# An antibody against a cysteine-bearing loop of a winged helix regulator

The most distinctive residue of this site is a cysteine, the last of three in a row, where a helix gives way to a glutamine-containing loop. It belongs to the target, a winged helix-turn-helix transcriptional regulator from Chloroflexota. The binder is an antibody Fv. All structures and binding changes here come from computer prediction, with no laboratory measurement.

Target sequence: MRVISTIQFGKALADETRQKIMALCCCQQLSVSAIAEALGVSQPTISHHLKILKSAGLVRAEREGREVFYTLNQELLAQACCNVAESFAPDHRVSLVE

Starting Fv: VH: EVQLLESGGGLVQPGGSLRLSCAASGFTLNSNMMNWVRQAPGKGLEWVSSIFVSTGRTYYADSLKGRFTISRDNSKNTLYLQMNSLRAEDTAVYYCARILNLAFHIWGQGTLVTVSS VL: QSVLTQPPSASGTPGQRVTISCTGTSSNDGDPIFVSWYQQLPGTAPKLLIYGSRLRASGVPNRFSGSKSGTSASLAISGLRSEDFADYYCGTYELKKRREVFGGGTRLEIK

Computed backbone of the complex, before any changes:
């Protein structure tokens, strides 16, 4: 039952590299090295962005052996979308699923 | 040790049905994208279906949509493929596979499905 | 859907180097970004060699290497050994369509 503030959510989204990371991790587990290779970006830069996403709760980290794998926290992302709508468009209902 | 073990293959007539199982050990299915991949005799690899286990979201190869259903039972740590309206071209070895880093890191040994009159 | 094209066969002499190509054309969102390579010995399941176009899977010897350039990826095998004569497949994940695509496979034969 984690709640992300609208400001935290906005800051996490406001970067092109972080949006690419979220798109890669939406439905699969990826390590830092795999994300870095896929995006053509250094591992330290990817680690920096993952720390931001993780602290916002938008990615989950899971250790398997000696590696850490990341996936998108789709549930929290969807909740953050609804919270934005409730805060700024209270007379309009946002549906998560058709 | 991480393992995947398929079962449920066999001989079936055209129009028939089979359900394949894939028992996972050494890891839990939750948080994983699990897959079925098949290989017709003497042919290449063909992706069949995926499930993102935590959400239940499923994906299918276009040619197979509507006939096959991927599912899981988390309490048994098992992946399933329900195959209906089977055709001769579905004859293949069916592999269960775990995807990590956008690649299939763990494969089962496969189970043979033969669709023949 | 992306199409990954591999030569149907390749040949090499033990001790030498061989490369196997994998050429993609994107019908949707550009070239494949993330190529994997699999080895399949007769009668066995495929085994991952390379992921992320250049990253070796655990336990894979460094004589196997992957590379990419533009719409092409390559698997190189140096110091060919008798156990390397097998079928090789490339694969890619189509991110927007959330589907997997394999090349047609390359049979590596002893020359």
């Amino acid at each position: 039952m984690r709640v992300i503030s609208t400001i935290q959510f906005g800051k996490a989204l406001a970067d092109e590299t972080r949006q690419k990371i979220m798109a890669l991790c939406c439905c699969q587990q990826l390590s830092v090295s795999a994300i870095a290779e896929a995006l053509g970006v250094s591992q330290p830069t990817i680690s920096h962005h993952l720390k931001i996403l993780k602290s916002a709760g938008l990615v989950r980290a899971e250790r398997e052996g000696r590696e850490v794998f990341y996936t998108l926290n789709q549930e929290l992302l969807a909740q953050a979308c609804c919270n934005v709508a409730e805060s700024f468009a209270p007379d309009h209902r946002v549906s998560l699923v058709e | 040790e991480v393992q995947l073990l398929e079962s449920g293959g066999g001989l079936v007539q055209p129009g028939g049905s089979l359900r394949l199982s894939c028992a996972a050990s050494g890891f839990t299915l939750n948080s994983n994208m699990m897959n079925w991949v098949r290989q017709a005799p003497g042919k290449g690899l063909e992706w069949v279906s995926s499930i993102f286990v935590s959400t239940g979201r499923t994906y299918y190869a276009d040619s197979l949509k509507g006939r096959f259903t991927i599912s899981r039972d988390n309490s048994k740590n098992t992946l399933y493929l329900q195959m209906n309206s089977l055709r001769a071209e579905d004859t293949a070895v069916y592999y269960c596979a775990r995807i990590l880093n956008l690649a299939f890191h763990i494969w089962g040994q496969g189970t043979l499905v033969t669709v023949s009159s | 859907q992306s199409v990954l094209t591999q030569p149907p066969s390749a040949s090499g002499t033990p001790g030498q180097r061989v490369t196997i190509s994998c050429t993609g054309t994107s019908s949707n969102d550009g070239d494949p970004i993330f190529v994997s390579w699999y080895q399949q010995l007769p009668g066995t399941a495929p085994k991952l060699l390379i992921y992320g176009s250049r990253l070796r899977a655990s336990g894979v010897p460094n004589r196997f290497s992957g590379s990419k350039s533009g719409t092409s990826a390559s698997l190189a095998i140096s110091g060919l050994r008798s156990e390397d004569f097998a079928d090789y497949y490339c694969g890619t994940y189509e991110l927007k369509k959330r589907r997997e695509v394999f090349g047609g496979g390359t049979r590596l034969e002893i020359k």

Binder residues carry H: for the heavy chain or L: for the light chain, numbered sequentially along each rather than by an antibody scheme. Target residues have no prefix.

The cysteine is C27, and its loop continues through Q28, Q29, L30 and S31. On one side lie helices bearing L24, S33, A34, E37 and A38; on the other, strands bearing E62, E64 and F69. Initially, CDR-H3 runs along the loop, H:M33, H:F52 and L:R98 touch C27, and the light chain covers the helices. Each round mutates the baseline, the best design so far, and is compared with it.

## CDR-H3 along the loop and strands

Round 1, H:N101->Y/H:L102->E, is predicted to diminish binding greatly. In the baseline, H:N101 pairs its backbone with that of Q29, hydrogen bonds to S31 and rests against A34. H:L102 lies against Q28 and L30, with a backbone hydrogen bond to Q28. The variant cannot be placed reliably. A ring in a small polar niche and a charge beside L30 are both plausible causes.

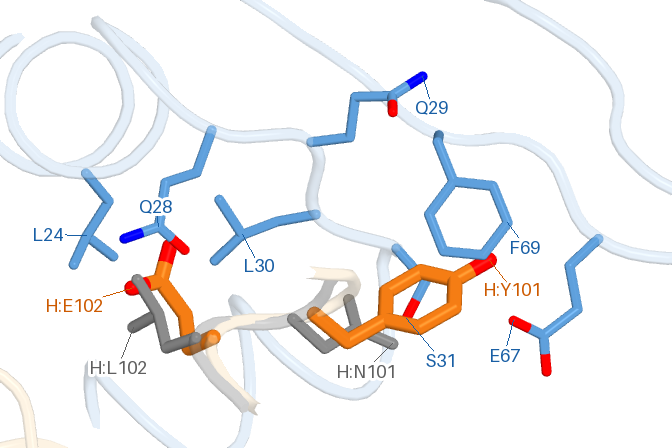
H:N101->Y/H:L102->E laid onto the earlier pose near Q28, Q29, L30 and S31, with old side chains gray, new ones orange and target residues blue. These views use one predicted model apiece and draw its polar contacts as dashes; only those that persist from model to model count as bonds in the text.

Round 2 tests H:N101->Q alone, and predicted affinity is far lower. Again no dependable pose emerges. Glutamine keeps the amide but adds a methylene, which suggests that bonding to S31 while the backbone pairs with Q29 requires asparagine's shorter reach.

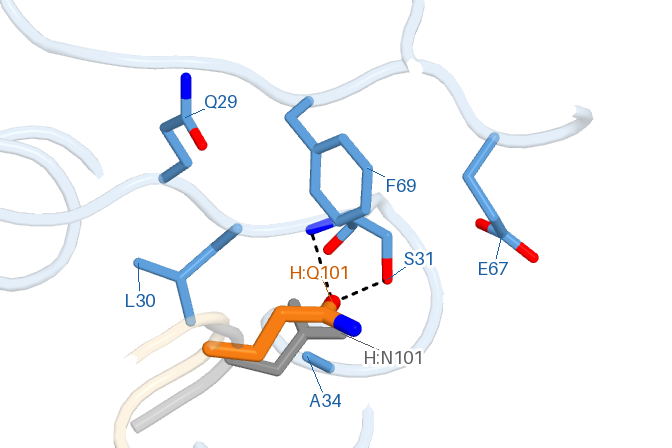
H:N101->Q beside Q29, L30, S31 and A34.

In round 3, H:L100->D/L:L95->F is predicted to diminish binding sharply. H:L100 normally leans on Q29, and L:L95, in CDR-L3, on A23 and L24. The variant's placement is uncertain. Aspartate may be repelled by nearby E64, or phenylalanine may crowd the helix; the pair does not tell us which.

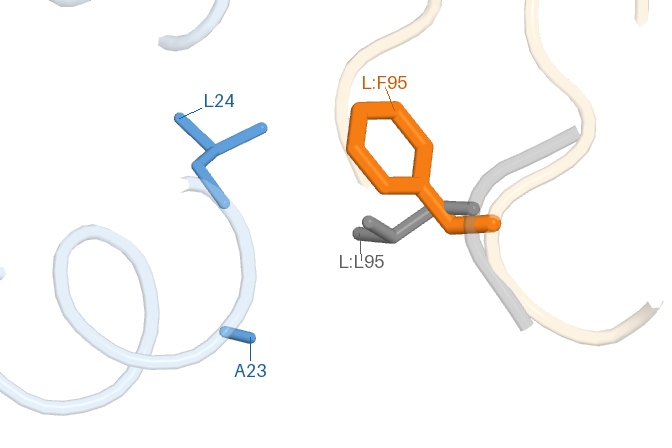
L:L95->F beside A23 and L24.

With H:R98->H in round 4, predicted affinity drops steeply. The arginine forms a salt bridge with E64, while the histidine variant has no trustworthy pose. Histidine is shorter and mostly neutral, so it probably leaves E64 without a positive partner.

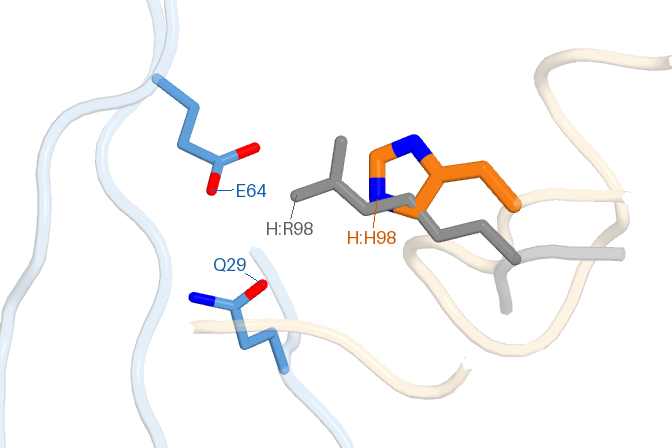
H:R98->H near Q29 and E64.

Round 5, H:L100->R, is predicted to boost binding. Leucine merely rests on Q29. Arginine keeps that contact, hydrogen bonds to Q29, lies against F69 and takes over the E64 salt bridge from H:R98. Its long stem and charged tip seem well matched to an aromatic ring next to an acid. This becomes the baseline.

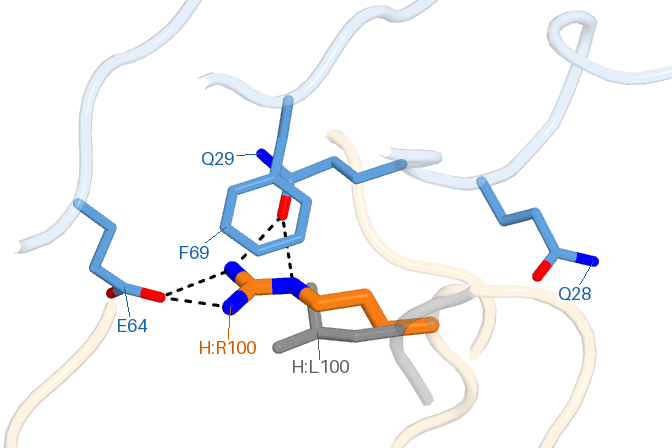
H:L100->R with Q28, Q29, E64 and F69.

## Around the cysteine and helices

For round 6, H:L102->I/L:P32->A, predicted affinity is lower. Isoleucine preserves leucine's contacts with Q28 and L30, but the alanine in CDR-L1 loses proline's contact with A38, and L:L95 leaves L24. Gains elsewhere, including the return of the H:R98 salt bridge, do not compensate. Looser coverage of the helices may be the cost, though neither mutation is isolated.

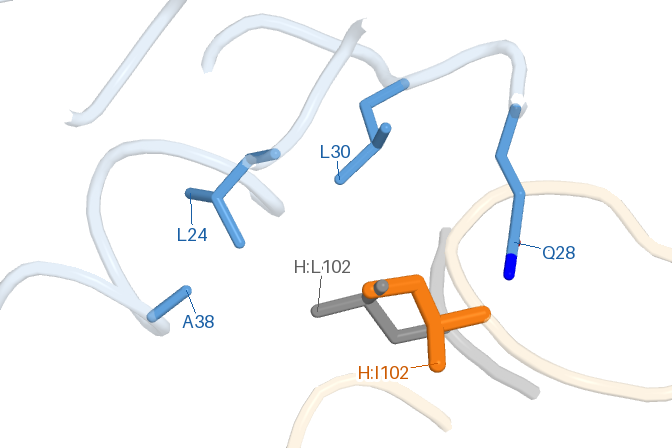
H:L102->I among L24, Q28, L30 and A38.

Round 7 brings H:N32->Q/H:M33->F to CDR-H1 and is predicted to diminish binding. H:N32 only grazes C27 and Q29, and glutamine likewise grazes Q29 and E62. Phenylalanine sits on Q28 where methionine sat on C27, and H:L102 loses its backbone hydrogen bond to Q28. Although H:R98 regains E64 and H:R100 reaches E62, the added bulk may disturb the fit along the loop.

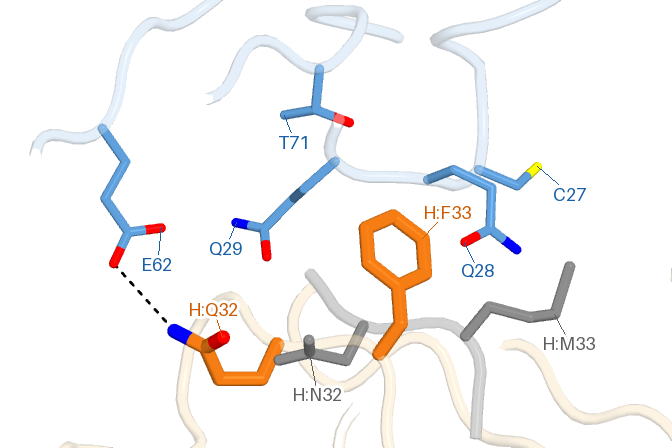
H:N32->Q/H:M33->F near C27, Q28, Q29 and E62.

Predicted affinity also falls in round 8, with H:F52->L/L:Y51->R. Leucine keeps the CDR-H2 contact with C27. The framework tyrosine hardly meets the target, whereas arginine forms a salt bridge with E37, but L:R54 loses its own bridge to that residue. L:L55 shifts from S33 to E37, and H:R100 loses its hydrogen bond to Q29. The new bridge thus appears to be an exchange rather than a gain.

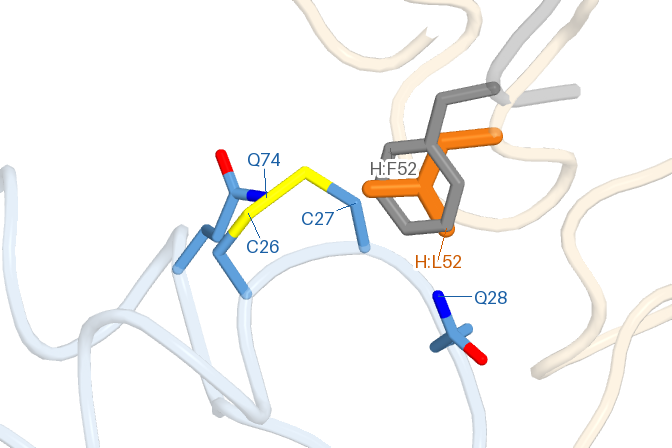
H:F52->L near C26, C27, Q28 and Q74.

Round 9, H:N101->Q/L:P32->F, gives a far lower predicted affinity. The baseline has H:N101 bonded to the backbone of Q29 and S31, and L:P32 against A38; the variant has no reliable placement. The glutamine alone had a similar effect in round 2, so we learn little about the phenylalanine.

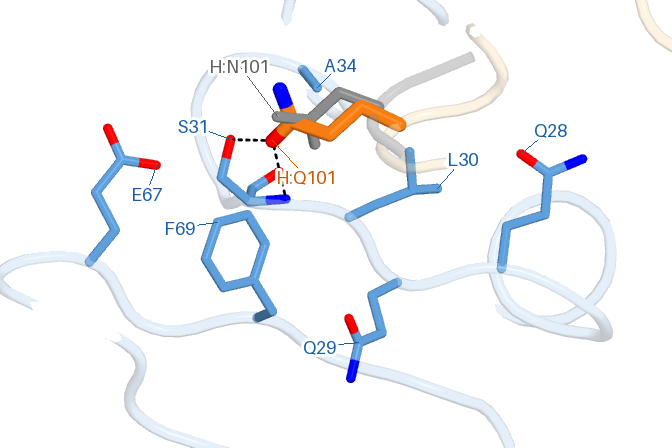
H:N101->Q beside Q29, L30, S31 and A34.

## The heavy chain at the glutamines and glutamates

Round 10 makes the conservative mutation H:R100->K, which is predicted to diminish binding. Lysine still lies against Q29 and F69 and bridges to E64, and H:R98 regains its bridge too. The hydrogen bond to Q29 is missing, however. Charge alone seems insufficient: arginine's broad guanidinium group can engage an amide and an acid together.

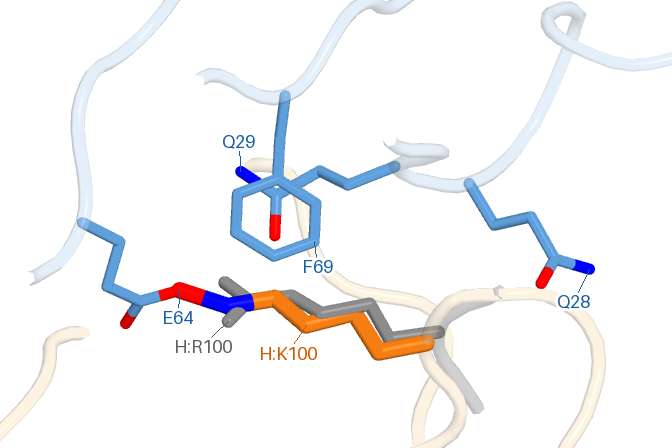
H:R100->K with Q28, Q29, E64 and F69.

In round 11, H:M33->N/H:L102->F is predicted to boost binding. Asparagine replaces methionine's contact on C27 with a hydrogen bond to its backbone. Phenylalanine retains leucine's interactions with Q28 and L30 and extends to L24, which L:L95 releases. In addition, the backbone of H:S31 bonds to Q29, H:R98 regains E64 and H:R100 adds a salt bridge with E62.

A small polar group suits an available backbone, and a ring suits the greasy patch between two leucines, but the credit cannot be divided. Both mutations enter the baseline.

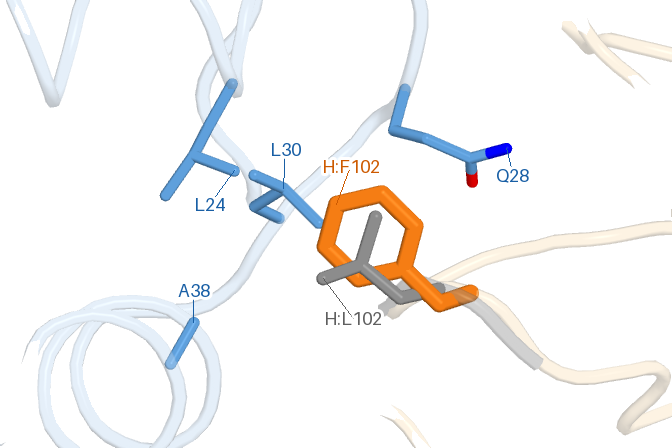
H:L102->F among L24, Q28, L30 and A38.

Round 12, H:F27->Y/H:R100->K, leaves predicted affinity much lower. H:F27, in CDR-H1, only brushes E64, and tyrosine makes no lasting contact. Lysine keeps E64 and F69 and gains a backbone hydrogen bond to Q28, but gives up Q29 and E62. The H:S31 bond to Q29 also goes. This fits the preference for arginine in round 10, although tyrosine may contribute.

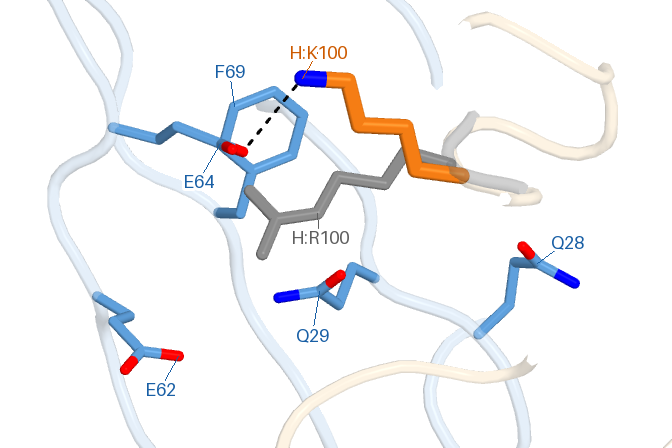
H:R100->K with Q28, Q29, E62, E64 and F69.

## Residues flanking CDR-H3's contacts, and the light-chain loops

Predicted affinity is about the same in round 13, with H:I99->V. Isoleucine rests on Q28, while the shorter valine only skims Q28 and Q29. That contact apparently contributes little, and the baseline stays.

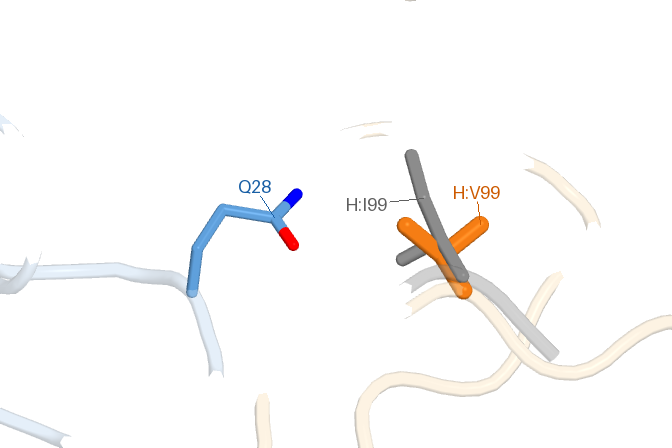
H:I99->V beside Q28.

Round 14, H:H105->D/L:I33->S, leaves predicted binding essentially unchanged. Neither position, in CDR-H3 and CDR-L1 respectively, holds a steady target contact before or after, which probably explains the tolerance for a new charge and a polar group.

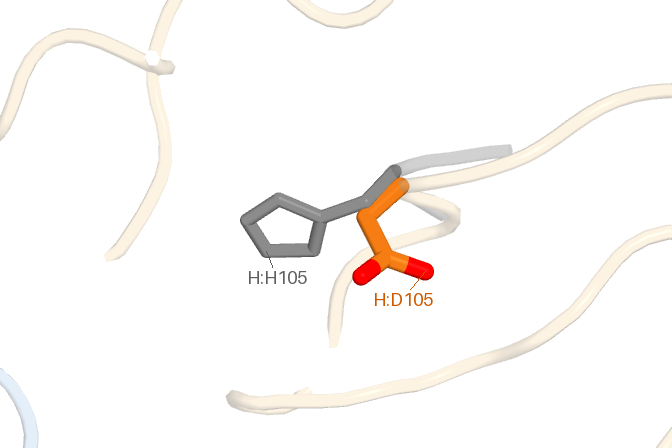
H:H105->D, with no target residue close enough to be drawn.

In round 15, H:I99->V/L:F34->M makes little difference to predicted affinity. Valine again slackens the contact with Q28. L:F34, in CDR-L1, touches L24 and A38, and methionine keeps only A38. Perhaps the coverage of L24 by H:F102 is enough.

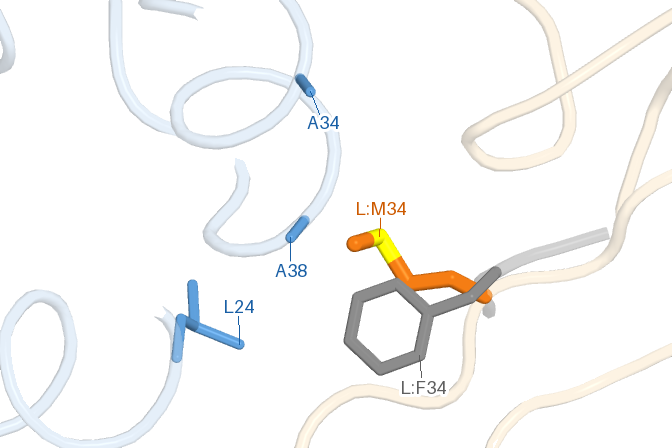
L:F34->M near L24, A34 and A38.

Round 16 tries H:I99->V/L:Y93->P, and predicted affinity holds roughly level. Valine just reaches Q28, and proline gives up the CDR-L3 tyrosine's faint contacts with C27 and Q28. H:F102 also loses its backbone hydrogen bond to Q28. The contacts do not explain why this costs so little, but it cautions against blaming that bond alone for round 7.

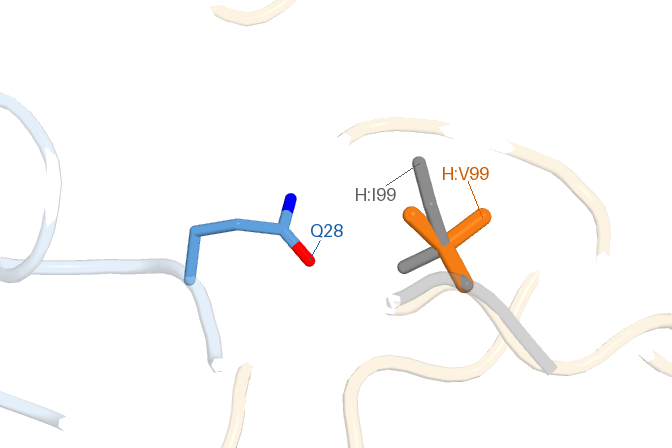
H:I99->V beside Q28.

Round 17, L:I33->S alone, has no appreciable effect on predicted binding. Isoleucine touches A38 in the starting design, but in this baseline neither it nor serine stays in contact with the target, consistent with round 14.

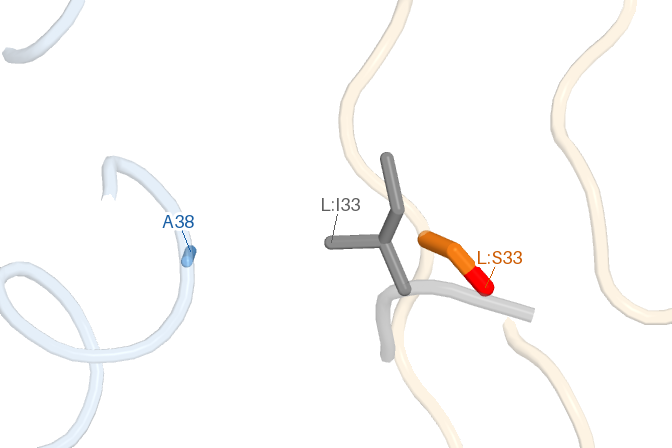
L:I33->S near A38.

## The whole interface

The best design overall is that of round 11, carrying H:M33->N/H:L100->R/H:L102->F. Its predicted affinity is far higher than that of the starting Fv, and the modelled interface is moderately confident.

Final Fv: VH: EVQLLESGGGLVQPGGSLRLSCAASGFTLNSNNMNWVRQAPGKGLEWVSSIFVSTGRTYYADSLKGRFTISRDNSKNTLYLQMNSLRAEDTAVYYCARIRNFAFHIWGQGTLVTVSS VL: QSVLTQPPSASGTPGQRVTISCTGTSSNDGDPIFVSWYQQLPGTAPKLLIYGSRLRASGVPNRFSGSKSGTSASLAISGLRSEDFADYYCGTYELKKRREVFGGGTRLEIK

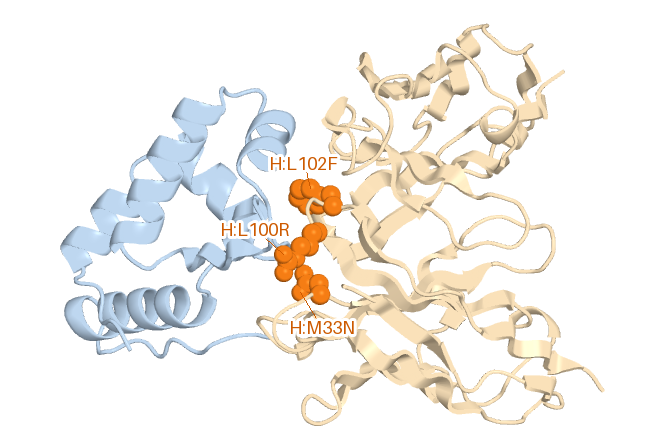
The whole final complex, with the target pale blue, the binder pale orange and side chains that differ from the start as orange spheres.

The predictions favor a binder whose CDR-H3 follows the target loop from Q28 to S31. They call for the short amide of H:N101 against S31, and for arginines at H:R98 and H:R100 facing the acidic strands, with the latter engaging Q29, F69, E62 and E64. An aromatic H:F102 over L24 and L30 and a small polar H:N33 at the C27 backbone are favored as a pair. Around this core, H:F52 and L:R98 cover C27, and L:R54 pairs with E37.

The predictions argue against lengthening H:N101, replacing H:R98 with histidine or replacing H:R100 with lysine. Less certainly, since these come from paired mutations, they discourage acids in the middle of CDR-H3, an aromatic ring in place of H:N33 and a second arginine competing for E37. H:I99, H:H105, L:I33, L:F34 and L:Y93 tolerate the substitutions tried, with no predicted gain.